# Fitting a minibinder to Penicillium profilin

This site on Penicillium profilin poses a mixed chemical problem. A strand offers backbone hydrogen bonds, a neighboring helix exposes hydrophobic side chains, and charged groups border both. A binder has to cover the oily surface while accommodating the polar groups around it.

All structures and outcomes here are model predictions, and none comes from an experiment.

Target sequence: MSWQGWVDQTLVGSTKIDKAAIFSAAGDALLATSAGFNVQQGEVQCILRGFEDSIPLYSGGLYVAGEKLMVTKADDQSIFAEKGKEGVCVVRSSQSIVIAHYPETVQPREAASIVGQLANYLTSIGY

Starting minibinder sequence: MEEILNELLKYLKENKGEGSLYDLVKKFAKKLKENRPEFKRVIVRIENNGEYIVLKMRRKDYDSDDEDDFPYIMRFRTKELLKYVNQ

Predicted complex (target, then binder):
């Protein structure tokens, strides 16, 4: 399955993720994105720094596609952030960064399960 | 979460030398639980032989049957946390 196939079918097709994008592990290349989800290169670089040091994330928030979200959970593999009841789940695989937005009707752990399973699968096949 | 981070950093700076960094974060977590009624559990862990100190927080209204399911986690590299405290 292609990068765009994972975005469109596995993420958005789950009906729990309404917007998604996948970047290279270094954050320097967009591999796929759903229509209208404009995650910026600089935002991905902030995500990468946040995997190494979460303090700036909690003090300054996380920007995704121009929207500021309040970070609720961060470690070296994942970052979660919210704006009201909707939010963003970011999970890295060995060769990619998966960024998924979920609407207010979706629980964060539903999104986490879908994105985490994809990230684990990607790593298992070398990505 | 910014407010909690700022309170933690202030507490660590004001109390440095009163114990290990891990001990101080544990004392902060206890105070946070006592002072913030919205929290059901606030715990602290060390990871990777002290390379990380992890503050985990769970609110009373979080719907999960797993007692170890924490929606709010601040994971600090110990050396970066020390750097901020010693500024």
């Amino acid at each position: 399955m292609s990068w765009q196939g994972w975005v469109d079918q596995t993420l958005v097709g789950s009906t729990k993720i309404d917007k998604a994008a996948i970047f290279s592990a270094a954050g320097d290349a967009l591999l796929a994105t759903s229509a209208g989800f404009n995650v910026q290169q600089g935002e991905v670089q902030c995500i990468l720094r946040g995997f190494e040091d979460s303090i700036p994330l909690y003090s300054g928030g996380l920007y995704v596609a121009g929207e500021k979200l309040m970070v609720t959970k961060a470690d070296d593999q994942s970052i979660f952030a919210e704006k009201g009841k909707e939010g963003v789940c970011v999970v890295r695989s060995s060769q990619s960064i998966v960024i998924a937005h979920y609407p207010e009707t979706v629980q964060p752990r539903e999104a986490a399960s879908i994105v985490g399973q994809l990230a684990n699968y990607l790593t298992s096949i070398g990505y | 979460m910014e407010e909690i981070l700022n309170e933690l950093l202030k507490y660590l700076k004001e109390n440095k030398g009163e114990g290990s960094l891990y001990d101080l974060v544990k004392k902060f977590a206890k105070k946070l639980k006592e002072n913030r009624p919205e929290f059901k559990r606030v715990i602290v862990r060390i990871e990777n032989n002290g390379e990380y100190i992890v503050l985990k927080m769970r609110r009373k209204d979080y719907d999960s049957d797993d007692e170890d399911d924490f929606p709010y986690i601040m994971r600090f590299r110990t050396k970066e946390l020390l750097k901020y405290v010693n500024q």

The 87-residue binder lays its third strand against target T72, while its first and third helices reach the helix carrying target I55 and Y58. Target residues are always marked as such; all others belong to the binder. Each variant is made from, and compared with, the best design so far, called the reference.

## 1. R77K

Would R77K count as an affinity-maturing swap in the model?

Result: No, it erodes predicted affinity. R77, on the third strand, forms a salt bridge with target E52 and hydrogen-bonds to its backbone. Lysine keeps the charge in a shorter side chain, but the variant cannot be placed reliably, so the cause remains uncertain.

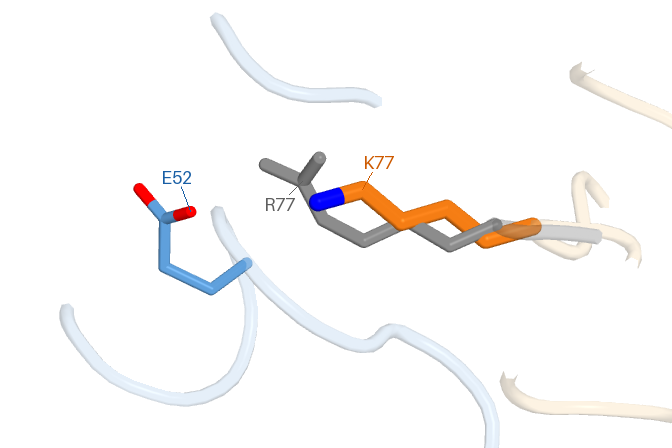
R77K beside target E52, with the old side chain in gray, the new one in orange and target residues in blue. The close-ups each come from a single predicted structure, whose polar contacts are dashed; a bond that most other predictions lack is treated as absent in the text.

## 2. D63I and P71L

Suppose D63I and P71L are introduced together. What happens to predicted binding?

Result: Predicted binding decreases. In the reference, loop residue D63 has a backbone hydrogen bond with target R109, and P71 on the third strand grazes target T72 and K73. The variant has no dependable modelled arrangement, and neither swap can be blamed alone.

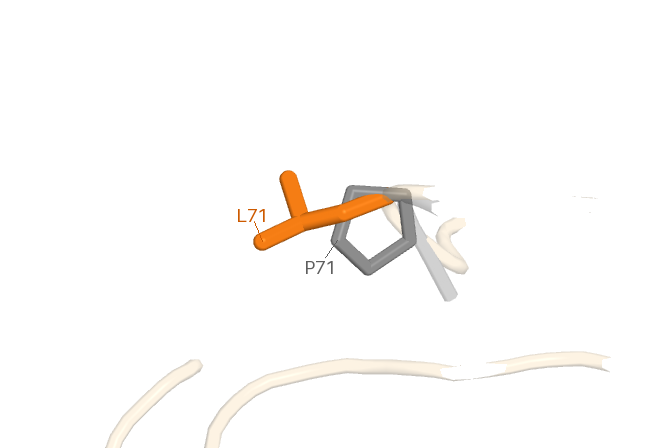
P71L, with the variant laid onto the earlier design's pose and no target residue near enough to draw.

## 3. Y72W

Does Y72W tend to improve or spoil modelled binding?

Result: It tends to spoil modelled binding. Y72, on the third strand, rests against target T72. Tryptophan's larger ring system may fit poorly there, though the model leaves its position unresolved.

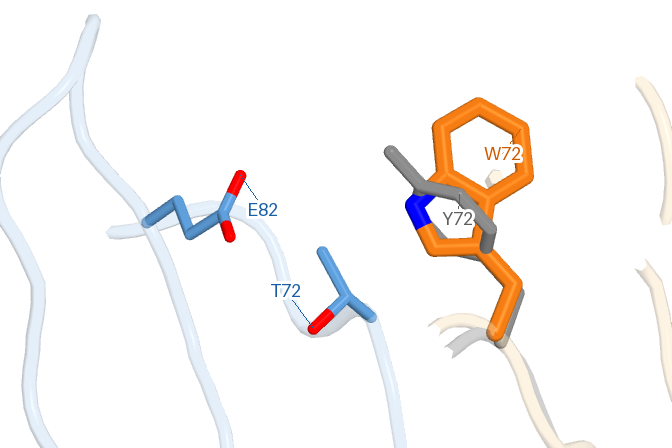
Y72W with target T72 and E82.

## 4. E80N

If E80N is the only difference from the reference, does predicted binding remain the same?

Result: No, it is predicted to increase. E80, on the third helix, holds a negative charge near target D53. Neutral asparagine lies against that aspartate and hydrogen-bonds both to it and to the backbone of target E52. Trading repulsion for hydrogen bonds probably explains the gain. Elsewhere, E2 acquires a salt bridge with target K68. This variant becomes the reference.

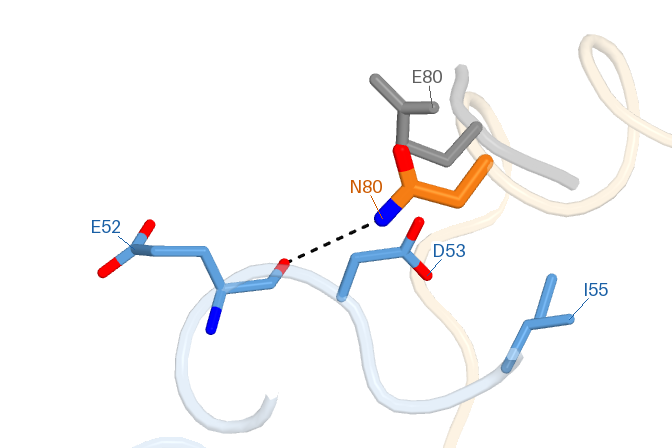
E80N with target E52, D53 and I55.

## 5. E2D and M74S

Do E2D and M74S make this a weaker binder in the model?

Result: Yes, it is predicted to be far weaker. E2, on the first helix, contacts target S59 and G60 and pairs with target K68, while M74 on the third strand leans on target Y58. Aspartate shortens the acid's reach and serine removes hydrophobic surface. Either could matter, and the variant yields no trustworthy structure to inspect.

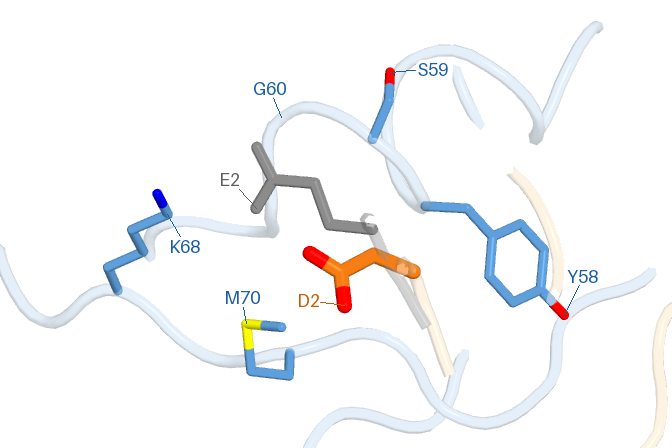
E2D with target Y58, S59, G60, K68 and M70.

## 6. F76L

Is F76L expected to mature affinity?

Result: No, predicted affinity stays about flat. F76, on the third strand, touches target I55 and Y58; leucine keeps only the tyrosine contact. Meanwhile E2 gains a backbone-to-backbone hydrogen bond with target Y58. The aromatic ring at position 76 appears dispensable, but the swap is not kept.

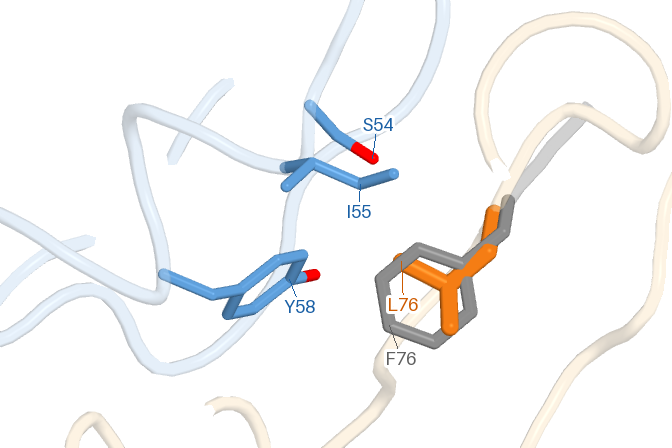
F76L with target S54, I55 and Y58.

## 7. I73V and M74L

What happens to computed binding when I73V and M74L go in together?

Result: Computed binding increases. Both strand positions keep their partners: V73 has backbone hydrogen bonds with target Y58 and T72 and touches target K73, while L74 sits against target Y58.

The differences lie elsewhere. Y52 gains a hydrogen bond and R77 a salt bridge with target D76, and R75 gains a backbone hydrogen bond with target Y58. M1 loses target Y58, L5 loses target I55, and N80 loses its hydrogen bond to target D53. The strand may settle more favorably, though neither swap can be credited alone. Both carry forward.

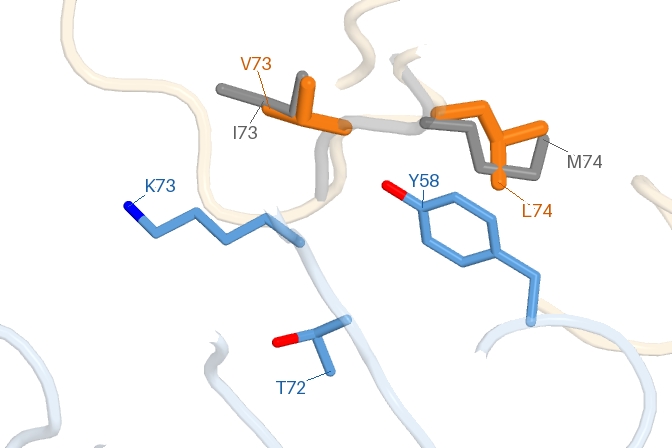
I73V and M74L with target Y58, T72 and K73.

## 8. L5I

Is L5I predicted to improve binding or spoil it?

Result: It is predicted to improve it. L5, on the first helix, contacts target Y58 and S59, whereas isoleucine here contacts only the tyrosine. N6 now reaches target S59, and L81 reaches target I55. Branching closer to the backbone may adjust how the helices sit on profilin. L5I joins the reference.

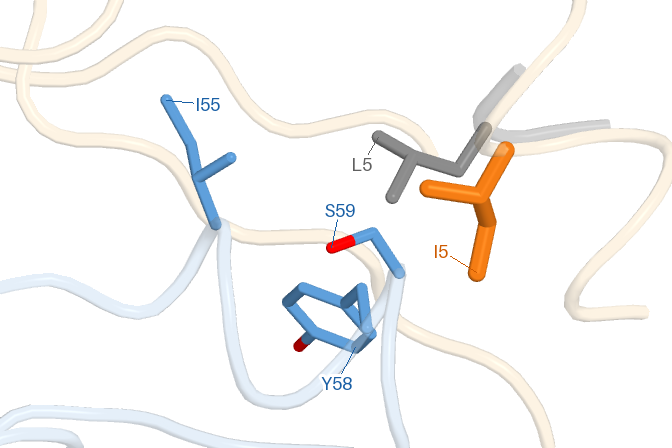
L5I with target I55, Y58 and S59.

## 9. D63E

With D63E as the sole change, does modelled binding stay the same?

Result: No, modelled binding decreases. By now D63 only brushes target R109, and glutamate finds no lasting partner. Y52 and R77 lose their bonds to target D76 and N6 leaves target S59, although E2 gains contact with target S59 and G60. Since the charge is unchanged, the cost may arise indirectly through the loop's shape.

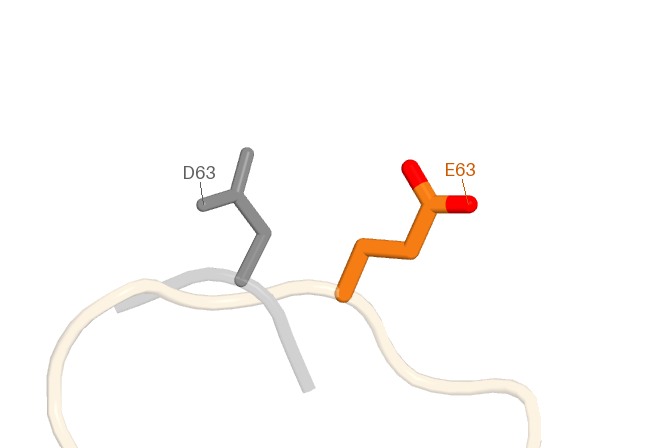
D63E, with no target residue close enough to be drawn.

## 10. P71T and R77H

Do P71T and R77H weaken predicted binding?

Result: No, predicted binding is roughly unchanged. Threonine, like proline, only skims target T72 and K73. Histidine gives up arginine's hydrogen bond to the backbone of target E52 and its salt bridge with target D76. N6, Y52 and V73 also lose contacts, while E2 gains target S59 and G60, and I5 gains target S59. These contacts do not readily explain the tie. The reference stands.

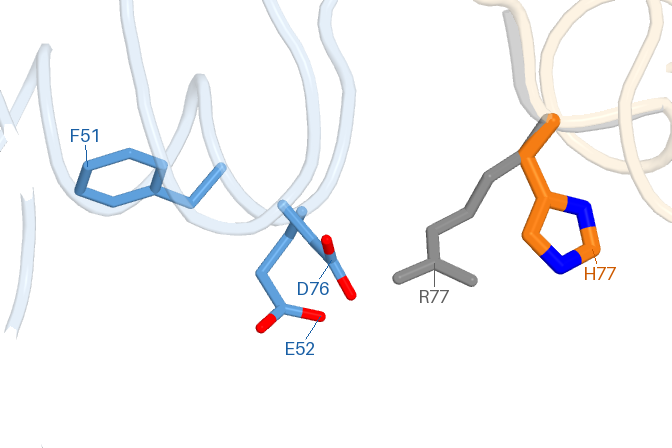
R77H with target F51, E52 and D76.

## 11. P71N and Y84R

Would P71N with Y84R be considered affinity-maturing in the model?

Result: Yes, the pair matures predicted affinity. N71 stays at the fringe of target T72 and K73. On the third helix, R84 preserves tyrosine's contact with target I55 and adds a salt bridge with target D53. V73 gains a backbone hydrogen bond with target A74 and loses one with target Y58. Arginine's hydrocarbon stem and charged tip plausibly suit this oily spot beside an acid, but its contribution is not isolated. Both swaps are kept.

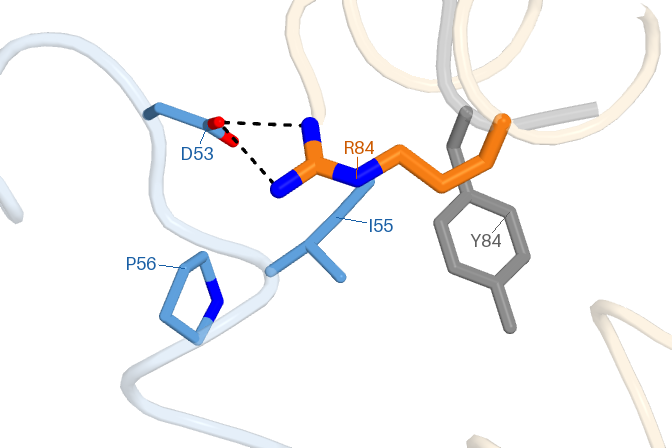
Y84R with target D53, I55 and P56.

## 12. V73L and R84Q

Suppose V73L and R84Q are introduced. How does predicted binding respond?

Result: Predicted binding decreases sharply. L73 retains the backbone pairing with target T72 and contact with target K73, but loses the pairing with target A74. Q84 still touches target I55 but, being neutral, forms no salt bridge with target D53. Either loss may contribute.

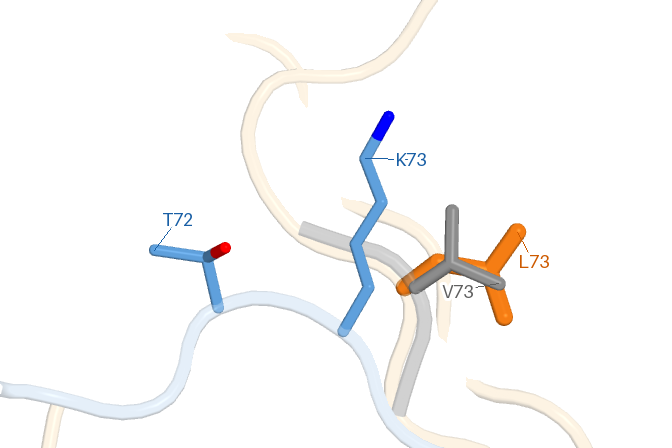
V73L with target T72 and K73.

## 13. Y72S

Does Y72S tend to help or harm computed binding?

Result: It harms computed binding severely. In the reference, Y72 lies across target M70 and T72; with serine, the model cannot settle on a placement. Given the earlier setback with tryptophan, this position seems to need a side chain near tyrosine's size and shape.

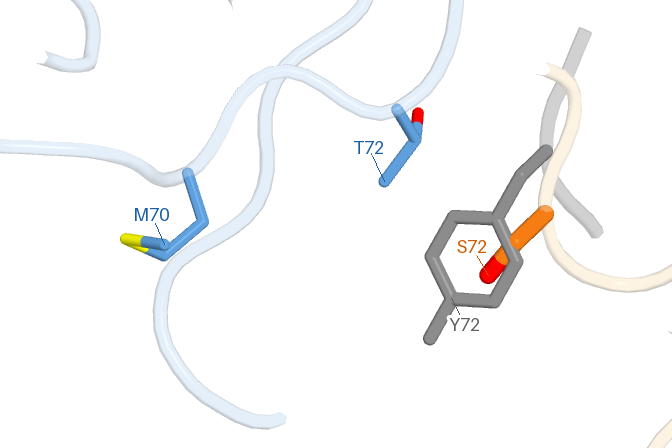
Y72S with target M70 and T72.

## 14. F76I

If F76I alone separates a variant from the reference, is binding expected to remain the same?

Result: No, it is expected to increase. Phenylalanine contacts target I55 and Y58, and isoleucine keeps only target I55, the contact that leucine gave up. M1 gains target Y58 and T72, V73 trades its backbone bond with target A74 for one with target Y58, and L81 leaves target I55. Isoleucine's branched shape and preference for strands may explain its advantage, although leucine was tried in an earlier reference. F76I carries forward.

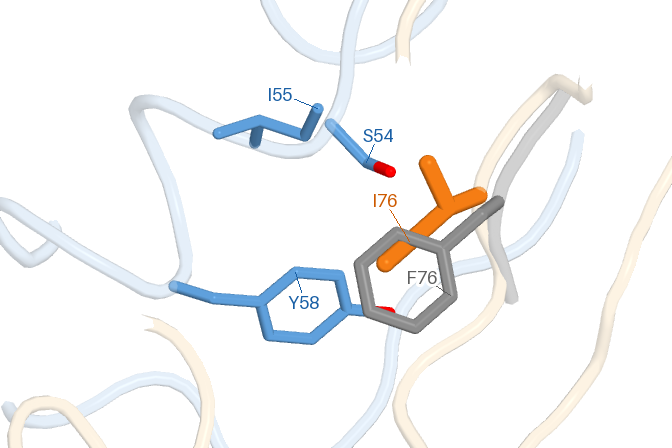
F76I with target S54, I55 and Y58.

## 15. F70Y and L74G

Do F70Y and L74G give a weaker predicted binder?

Result: Yes, a much weaker one by prediction. Loop residue F70 has a backbone hydrogen bond with target K73, and L74 presses on target Y58. Glycine removes that side chain and can destabilize a strand, making it the likelier culprit. However, the swaps are not separated, and the variant's position on profilin is uncertain.

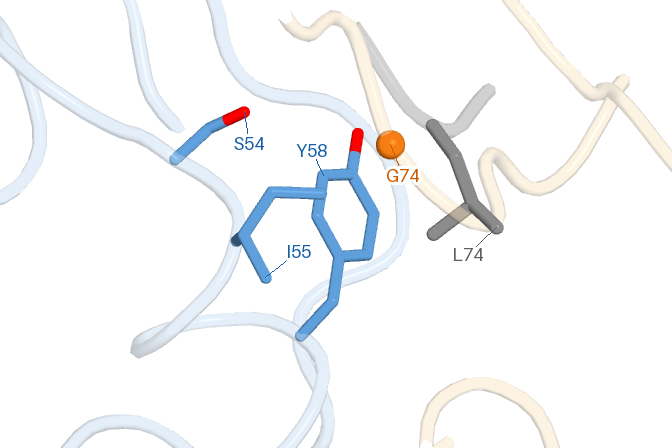
L74G with target S54, I55 and Y58.

## 16. M1Q and F70L

Do M1Q and F70L mature computed affinity?

Result: No, they erode computed affinity. M1, at the start of the chain, nestles against target Y58, M70 and T72, whereas polar glutamine holds no consistent contact. L70 only grazes target K73, without the earlier backbone bond. E2 loses target S59 and K68, and Y52 loses target D76. New contacts from I5 to target I55 and from R59 to target E82 apparently fail to compensate.

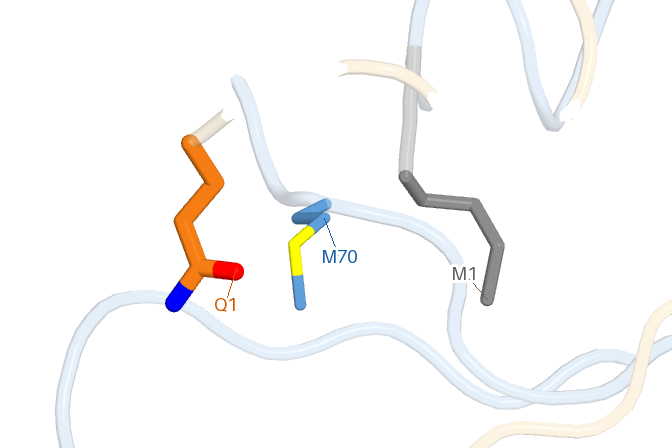
M1Q with target M70, the old binder laid onto the new pose.

## 17. L9S

Is L9S expected to improve or spoil binding?

Result: It is expected to spoil it badly. L9, on the first helix, makes only glancing contact with target I55, and serine makes none that persists. R84 also loses its salt bridge with target D53. The direct contact seems too slight to explain the drop, so leucine may instead support the binder's own helix packing.

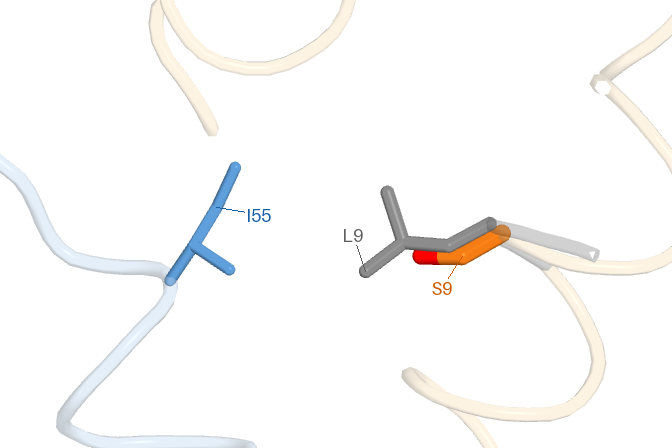
L9S with target I55.

## What this target wants from a binder

The best design is the variant from trial 14, carrying L5I, P71N, I73V, M74L, F76I, E80N and Y84R. It is predicted to bind far better than the start, and its interface is modelled with confidence.

Final sequence: MEEIINELLKYLKENKGEGSLYDLVKKFAKKLKENRPEFKRVIVRIENNGEYIVLKMRRKDYDSDDEDDFNYVLRIRTKNLLKRVNQ

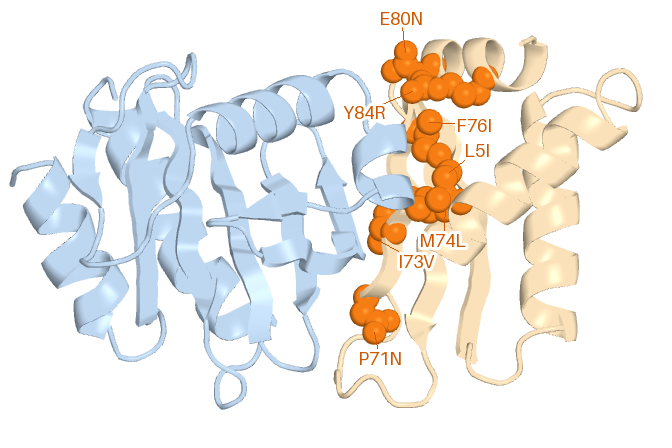
The whole final complex, with the target pale blue, the binder pale orange and side chains that differ from the start as orange spheres.

The predictions favor a central strand that pairs its backbone with target T72, here through V73, and presents well-fitted side chains: tyrosine at 72 against target M70 and T72, leucine at 74 against target Y58, and isoleucine at 76 against target I55. M1 and I5 extend the hydrophobic cover around target Y58.

Around that center, they favor complementary polar groups. Near target D53, this means a neutral hydrogen-bonding amide at 80 and, on the evidence of paired swaps, arginine at 84. In the final model, E2 also pairs with target K68, Y52 and R75 engage target D76, and R77 bonds to the backbone of target E52.

The predictions disfavor an acid at 80, a much smaller or larger residue at 72, and probably serine or glycine at 74 and a polar residue at 1. They also argue against assuming that a swap is safe because it preserves charge, as R77K and D63E do, or because the residue hardly meets the target, as with L9.